The target is a DUF6881 domain-containing protein from Streptomyces. The site on it combines a patch of aromatic and aliphatic side chains, mostly on strands, with an adjacent glutamate-bearing loop and a C-terminal tail rich in small residues.

Target sequence: MERAKFVEYWKVDWLHDFQNEPTRFYSEIGHDGYEVRKIQHYRDGRRLKADEFHESAEIGLSEIPVGAIEDVASQPDFAACLINREEFEQAWQSASWSTGVSGSPSKET

The binder is a nanobody with this starting sequence: EVQLVESGGGLVQPGGSLTLSCAASGSTSNLGDMAWYRQAPGKKRELVAGIKIDGKTAHMDSVKGRFTISRDNAKNSVYLQMNSLRAEDTAVYYCAAIVWFSLYSEMYWGQGTLVTVSS

In silico complex, binder last:
Amino acid sequence: MERAKFVEYWKVDWLHDFQNEPTRFYSEIGHDGYEVRKIQHYRDGRRLKADEFHESAEIGLSEIPVGAIEDVASQPDFAACLINREEFEQAWQSASWSTGVSGSPSKET
Amino acid sequence: EVQLVESGGGLVQPGGSLTLSCAASGSTSNLGDMAWYRQAPGKKRELVAGIKIDGKTAHMDSVKGRFTISRDNAKNSVYLQMNSLRAEDTAVYYCAAIVWFSLYSEMYWGQGTLVTVSS
Repeated sequence: MERAKFVEYWKVDWLHDFQNEPTRFYSEIGHDGYEVRKIQHYRDGRRLKADEFHESAEIGLSEIPVGAIEDVASQPDFAACLINREEFEQAWQSASWSTGVSGSPSKET
Repeated sequence: EVQLVESGGGLVQPGGSLTLSCAASGSTSNLGDMAWYRQAPGKKRELVAGIKIDGKTAHMDSVKGRFTISRDNAKNSVYLQMNSLRAEDTAVYYCAAIVWFSLYSEMYWGQGTLVTVSS
């Protein structure tokens, strides 16, 4: 029997030099440990969002339980912290839905 | 690390059928979407069909009704049933898969299998 997890809001920065990968994630993590909403910020200034009903090749919700924030924060190219709902909702309001194709891998060549 | 190995390609006459298979091995516990792409000589690689871990599929318009993608999650494998093959389906077909690392994913590719449709 697995205990339900409390809702958490994460802000995760990803340090890299790729031009087409997100540099920041905001995630709402539901009671079962899965993402329920996600925002991705890109180097070119795009801010994309997704939920269960609005996914695309560019942005999709994780298909696994996301684990503990400490596991992400321990990685050398990532910085992660908990945030409150207000900060998450501000990022959500400033993001746009993606227009990519559903049912494809989230990354394309 | 995930390795993808395709099989099932070959020479077939127009109107014929082939089944492509792709097996994932290695660190496969976090596999997500899988797909088939193809690349014909002188053309861009194009998505043929994709399938999510929950079984939801999408196919490009030109192959709808002729090709069917499927997967067996217990075997970490994806398949492409190709019917009513035409000369324009001649290409190297590539298996692709994503692997999740918490919030982000990486895409892995097989080395490809050649399908030639010729009389």

All structures and outcomes here are computed predictions, and none has been checked by experiment. Residues are numbered sequentially along each chain, not by an antibody scheme. Each candidate is made from the running best, initially the starting design, and compared with it.

The first candidate carries Ile98Trp in CDR3, where the isoleucine rests against Pro105 of the target's tail. It ranks far lower than the starting design, and no reliable complex is predicted. A plausible reason is that the space beside the proline accommodates a branched aliphatic group but not a much larger indole ring.

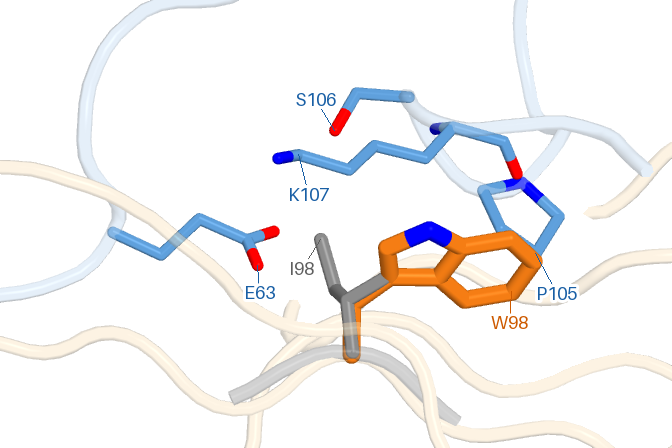
Ile98Trp is laid onto the earlier pose near target Glu63, Pro105 and Lys107, with the old side chain gray, the new one orange and target residues blue. Here and below, any dashes link polar atoms that lie close in one sampled model; the description keeps to bonds found in a majority of the models.

Gly50Thr + Tyr104Trp alters a CDR2 glycine that grazes target Gly103 and a CDR3 tyrosine that lies against target Phe25 and Phe78. Predicted affinity is much lower, and the binder's placement becomes uncertain. Both mutations add bulk, but their effects cannot be separated here.

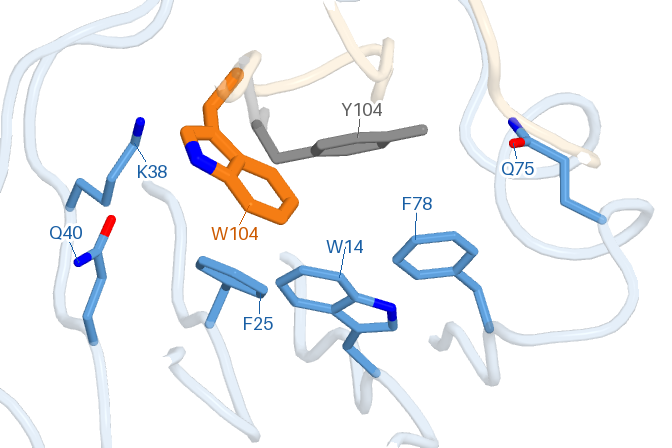
Tyr104Trp is shown with target Phe25, Gln75 and Phe78.

Trp100Thr replaces a CDR3 tryptophan that spreads across the target loop from Leu61 to Ile64 and hydrogen-bonds to its Glu63. The candidate underperforms badly in silico, with no dependable binding mode. Threonine can form hydrogen bonds, but it is probably too small to cover the loop as the flat indole does.

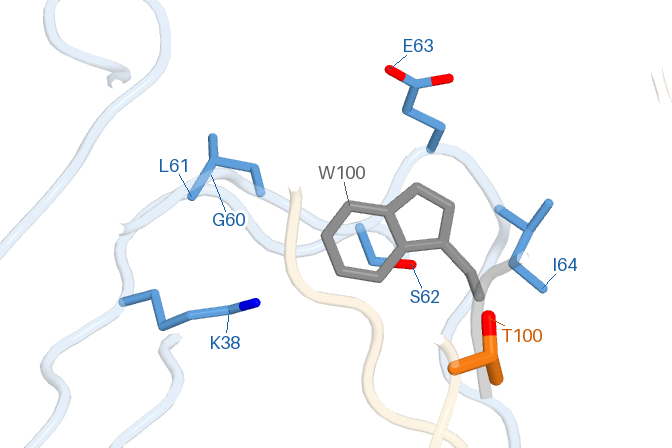
Trp100Thr appears beside target Leu61, Ser62, Glu63 and Ile64.

Ser105Glu changes a CDR3 residue whose backbone hydrogen-bonds to target Lys107. This variant is predicted to bind far more weakly and yields no trustworthy complex. Glutamate near a lysine might seem attractive, but the existing bond needs no side-chain charge, and a longer, charged residue may disturb the backbone that makes it.

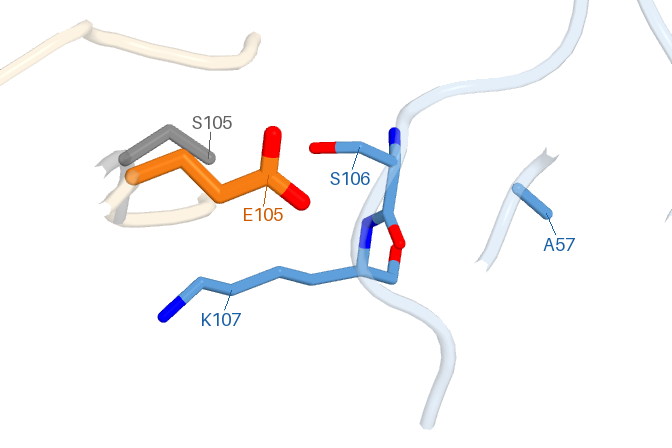
Ser105Glu is overlaid on the earlier pose near target Ser106 and Lys107.

Leu103Trp acts on the CDR3 leucine that nestles among target Trp10, Val12, Phe25, Ser27, Glu35 and Val66, with its backbone hydrogen-bonded to target Lys38. The candidate ranks far below the running best and cannot be placed with confidence. So enclosed a pocket probably has no room for tryptophan.

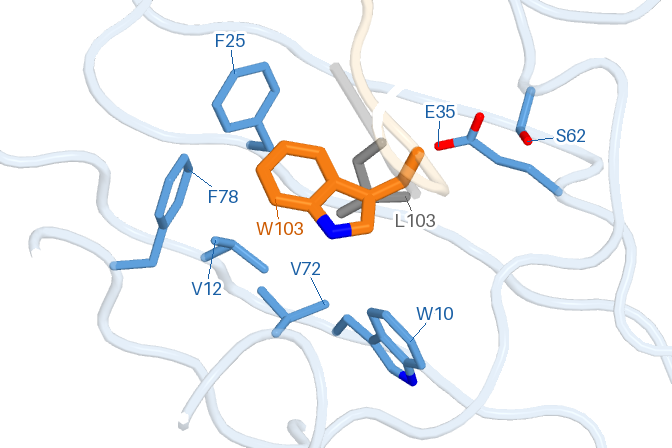
Leu103Trp is drawn among target Trp10, Val12, Phe25 and Glu35.

In CDR1, Asn30Glu replaces an asparagine that touches target Ile64. Predicted affinity falls steeply, and no clear bound arrangement emerges. That contact alone does not explain the loss, although added negative charge may be unwelcome near a loop that carries target Glu63.

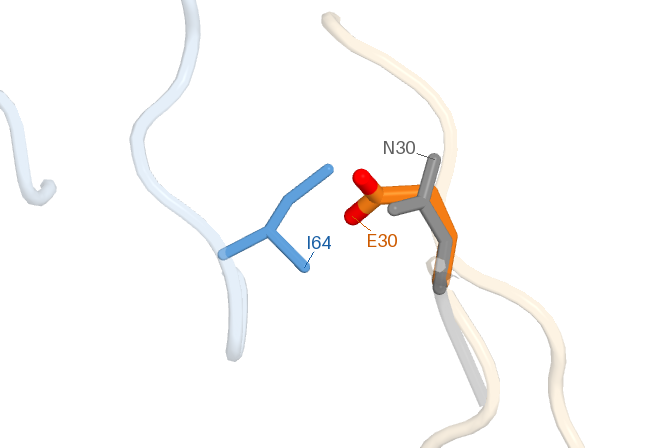
Asn30Glu is superimposed on the earlier pose beside target Ile64.

Leu103Phe substitutes an aromatic ring for the leucine in the pocket lined by target Trp10, Val12 and Phe25. It underperforms by a wide margin in silico, leaving the complex unresolved. Phenylalanine keeps the position hydrophobic, so its size and rigid shape are the likelier problem.

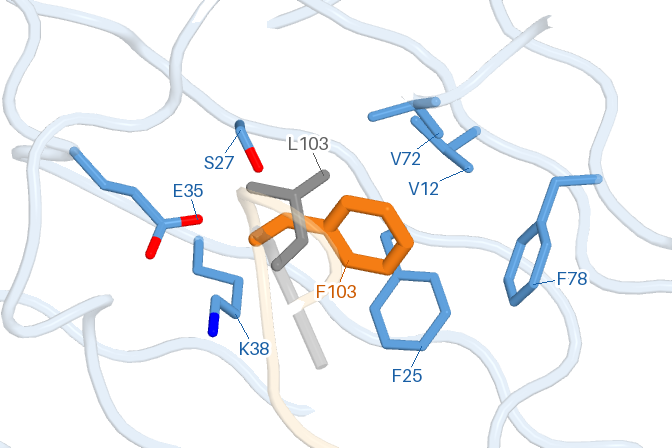
Leu103Phe is shown with target Val12, Phe25, Ser27 and Lys38.

Lys52Gln + Leu103Asn changes that same leucine together with a CDR2 lysine, which forms a salt bridge with target Glu63 and touches target Gly103. The pair is predicted to bind much more weakly and has no reliable pose. Glutamine gives up the charge pairing, while asparagine puts a polar amide in a largely hydrophobic pocket. Either or both could be responsible.

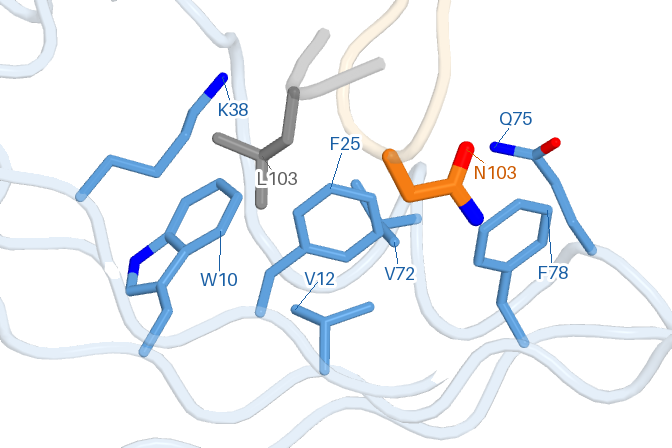
Leu103Asn is laid onto the earlier pose among target Trp10, Val12 and Phe25.

Ser102Glu concerns a CDR3 serine that hydrogen-bonds through its backbone to target Ser62 and through its hydroxyl to the backbone of target Val66. It ranks far lower, and its contacts cannot be assigned. Glutamate is probably too long for this close approach to the target's main chain, and it cannot donate a hydrogen bond as a hydroxyl can.

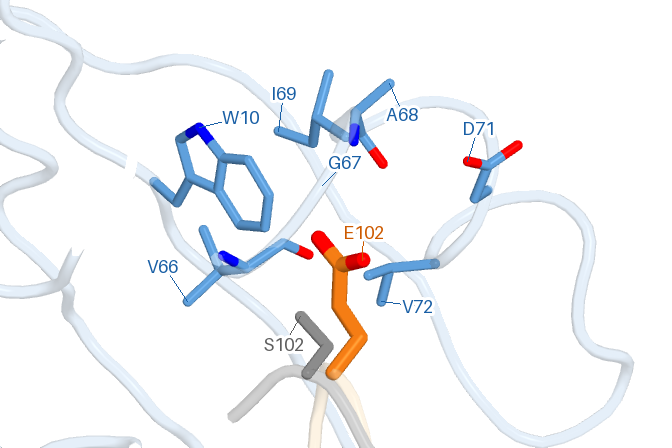
Ser102Glu is overlaid on the earlier pose near target Trp10, Val66 and Asp71.

Leu103Val shortens by one carbon the leucine that reaches target Val12, Phe25 and Ser27 in the pocket. The candidate outperforms the starting design in silico and becomes the running best. Valine no longer meets those residues in this model, but it retains target Trp10, Glu35 and Val66 and the backbone bond to target Lys38. A compact hydrophobic group may let CDR3 settle with less strain, so a better fit need not mean more contacts.

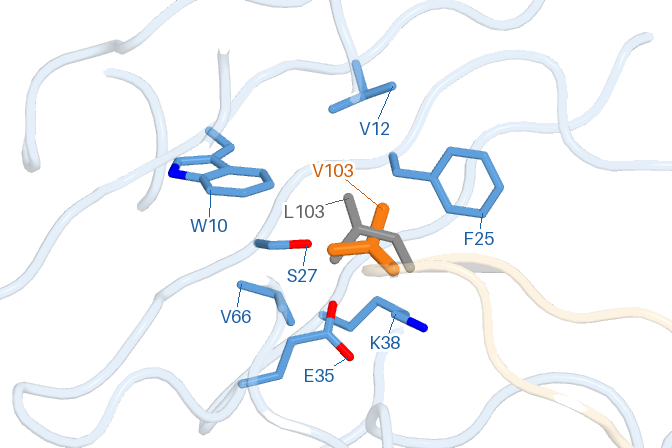
Leu103Val is drawn with target Trp10, Glu35, Lys38 and Val66.

With Val103 in place, Ile53Arg replaces a CDR2 isoleucine that leans on target Glu63 and hydrogen-bonds to it through the backbone. Predicted affinity is far lower, and no convincing complex forms in the model. The contacts do not explain this, since arginine would seem to complement a nearby glutamate.

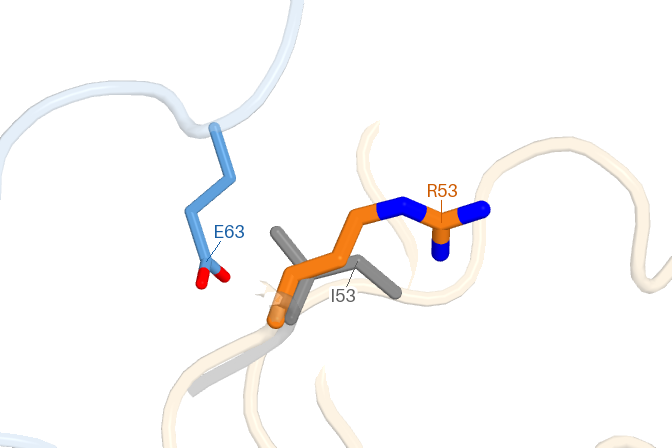
Ile53Arg is superimposed on the earlier pose beside target Glu63.

Lys56Asn + Ala58Leu alters the CDR2 edge of the interface, where the lysine only brushes target Glu52 and the alanine has no consistent partner. The candidate ranks much lower, with its orientation left uncertain. Such sparse contacts offer little explanation, and neither the lost charge nor the added bulk can be singled out.

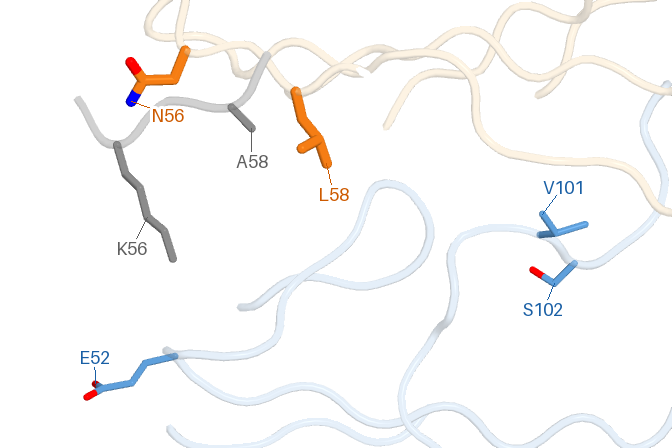
Lys56Asn + Ala58Leu appears with target Glu52, Val101 and Ser102.

Asp33Ser changes a CDR1 aspartate that touches target Pro105 and makes a backbone hydrogen bond to target Glu63, with the two carboxylates close together. This variant is predicted to bind more tightly, and Ser33 joins Val103 in the running best. The binder shifts, and serine gives up the proline contact but keeps the backbone bond and adds a side-chain hydrogen bond to Glu63. The likely gain is the exchange of charge repulsion for a favorable polar interaction.

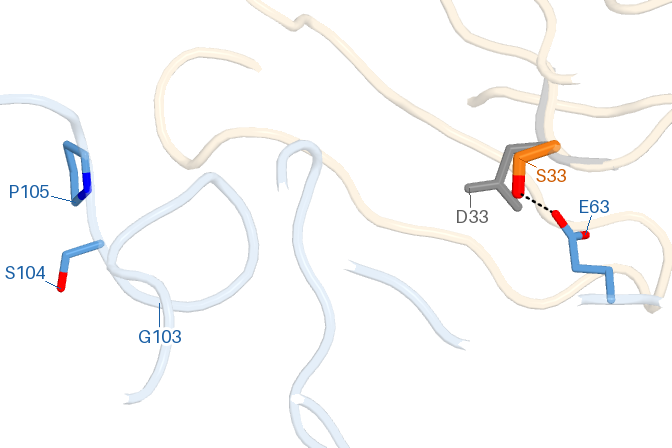
Asp33Ser is shown beside target Glu63 and Pro105.

Lys52Tyr replaces the CDR2 lysine, which now forms its salt bridge with target Glu55 while resting against target Glu63. It underperforms the running best severely in silico and gives no dependable pose. Losing a positive charge between acidic residues is a likely cause, consistent with the earlier candidate containing Lys52Gln.

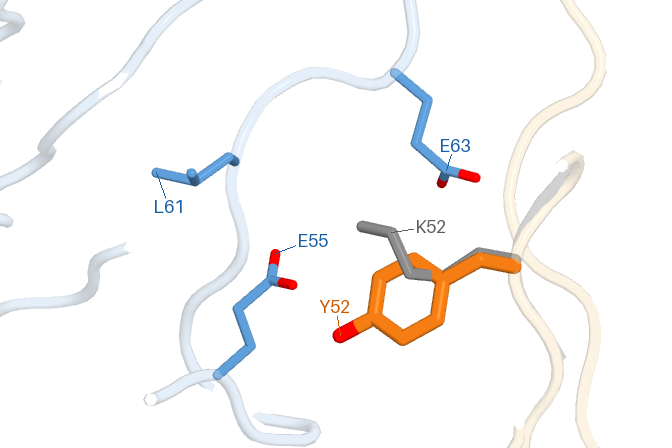
Lys52Tyr is laid onto the earlier pose near target Glu55, Leu61 and Glu63.

Trp100Asn puts a small amide in place of the indole that covers target Leu61 to Ile64 and bonds to Glu63. The candidate ranks lower. In a shifted pose, asparagine touches only target Ile64, while binder Asn30 gains contact with that residue and binder Val103 with target Val12. These additions apparently fall short of replacing the tryptophan's broad surface and hydrogen bond.

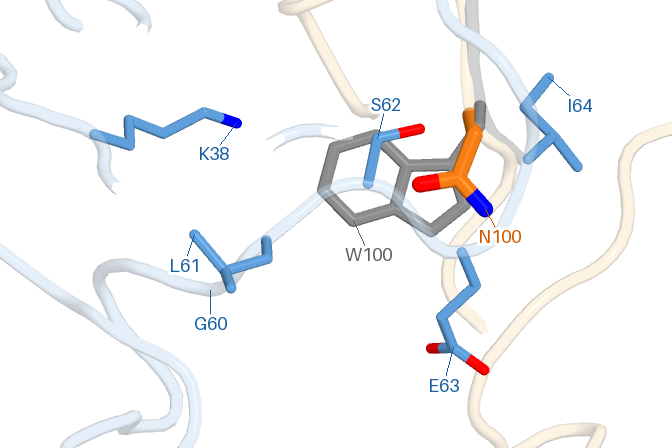
Trp100Asn is drawn against the target loop from Gly60 to Ile64.

Trp100Arg offers the same target loop, including Glu63, a long cationic side chain instead of the indole. Predicted affinity is much lower, and the binder has no well-defined placement. Length and complementary charge seem a poor substitute for a rigid aromatic face.

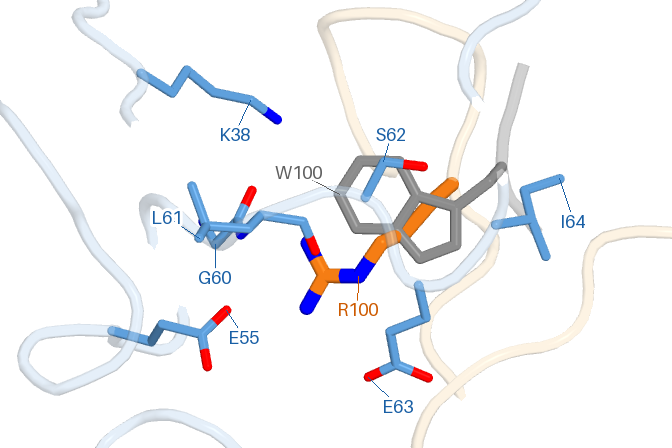
Trp100Arg appears with target Lys38, Glu55, Leu61 and Glu63.

Ile53Arg + Tyr104Trp changes the isoleucine beside target Glu63 and the tyrosine that contacts target Phe25 and Phe78 and now hydrogen-bonds to target Gln75. The pair outperforms the running best in silico, and both mutations are carried forward. As the pose adjusts, Arg53 preserves the contact and backbone bond with Glu63, without a modelled salt bridge. Trp104 loses the hydrogen bond but lies against target Val72 and Gln75 as well as both phenylalanines. Elsewhere, binder Asn30 gains contact with target Ile64, and binder Lys52 leaves target Glu63.

Wider aromatic coverage may help, but neither mutation can be given the credit alone. Each appeared earlier in a much lower-ranking candidate, before Ser33 was present, which suggests that their effects depend on the surrounding sequence.

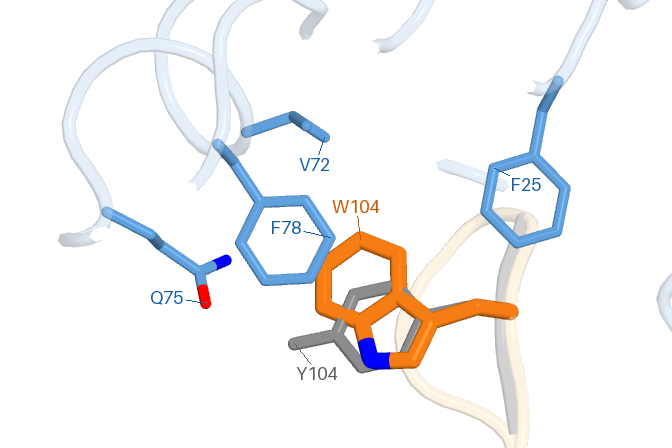
Tyr104Trp is shown among target Phe25, Val72, Gln75 and Phe78.

Ser102Val + Trp104Gly replaces the serine bonded to target Ser62 and Val66 and the tryptophan on the patch around target Phe25 and Phe78. It is predicted to bind far more weakly, and no credible complex results. Valine lacks the hydroxyl, while glycine removes the whole aromatic surface and may loosen CDR3. Either loss could account for the result.

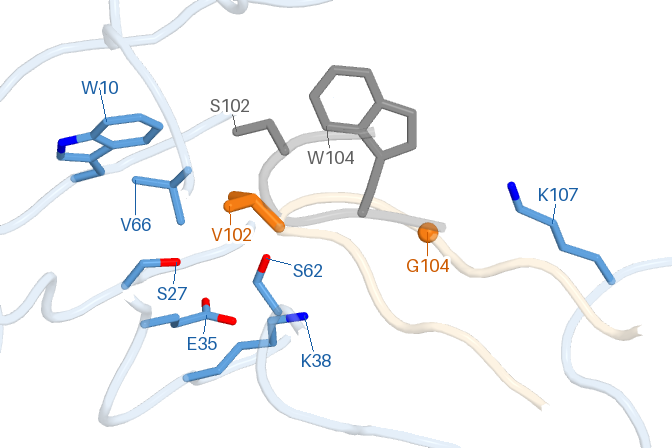
Ser102Val + Trp104Gly is drawn with target Trp10, Lys38, Ser62 and Val66.

Trp100Asp exchanges the tryptophan, now touching target Ser106 as well as Leu61 to Ile64, for a short acidic residue. The candidate ranks far lower. In the altered pose, aspartate contacts only target Ser62 and Glu63, hydrogen-bonding to the latter's backbone, and binder Val103 loses touch with target Glu35. Reduced coverage, perhaps compounded by negative charge near Glu63, is the likely cause.

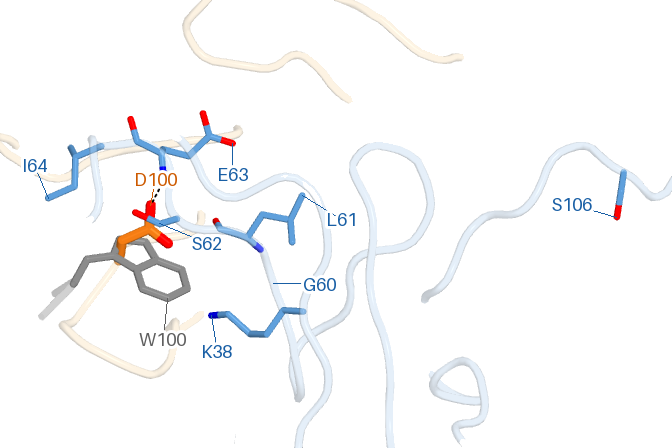
Trp100Asp appears beside target Leu61, Ser62, Glu63, Ile64 and Ser106.

The best design overall carries Asp33Ser + Ile53Arg + Leu103Val + Tyr104Trp. It ranks far higher than the starting design, and its interface is predicted with confidence.

Its sequence is: EVQLVESGGGLVQPGGSLTLSCAASGSTSNLGSMAWYRQAPGKKRELVAGIKRDGKTAHMDSVKGRFTISRDNAKNSVYLQMNSLRAEDTAVYYCAAIVWFSVWSEMYWGQGTLVTVSS

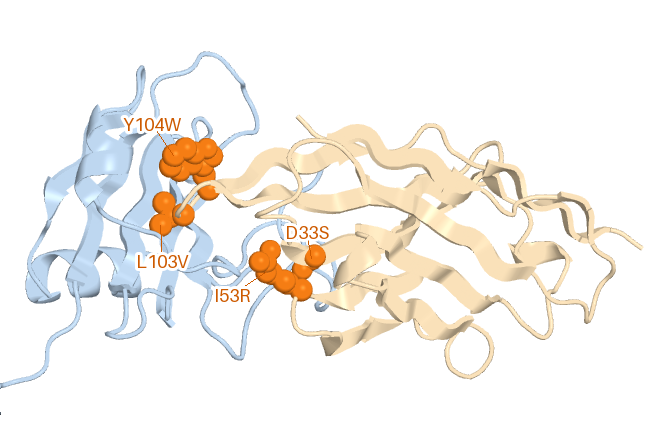
The whole final complex shows the target in pale blue and the binder in pale orange, with side chains that differ from the start as orange spheres.

Against this target, the predictions favor an interface carried mainly by CDR3. Binder position 100 is best served by tryptophan, which covers the target loop around Glu63 and outranks threonine, asparagine, arginine and aspartate. Position 103 calls for a compact aliphatic group in the pocket by target Trp10 and Val66, with valine ahead of leucine. Position 104 suits an aromatic residue against target Phe25 and Phe78, tryptophan in the best combination. Small serines at 102 and 105 supply hydrogen bonds, while binder Ile98 and Met107 meet the target's tail around Pro105.

Around this core, the predictions favor a small neutral hydrogen-bond donor at binder position 33, facing target Glu63, and lysine at 52, paired with target Glu55. Arginine at 53 is supported only in the company of Ser33, Val103 and Trp104. The changes to avoid in the binder are acidic residues at 30, 33, 100, 102 and 105, bulky aromatic rings at 98 and 103, and loss of the positive charge at 52.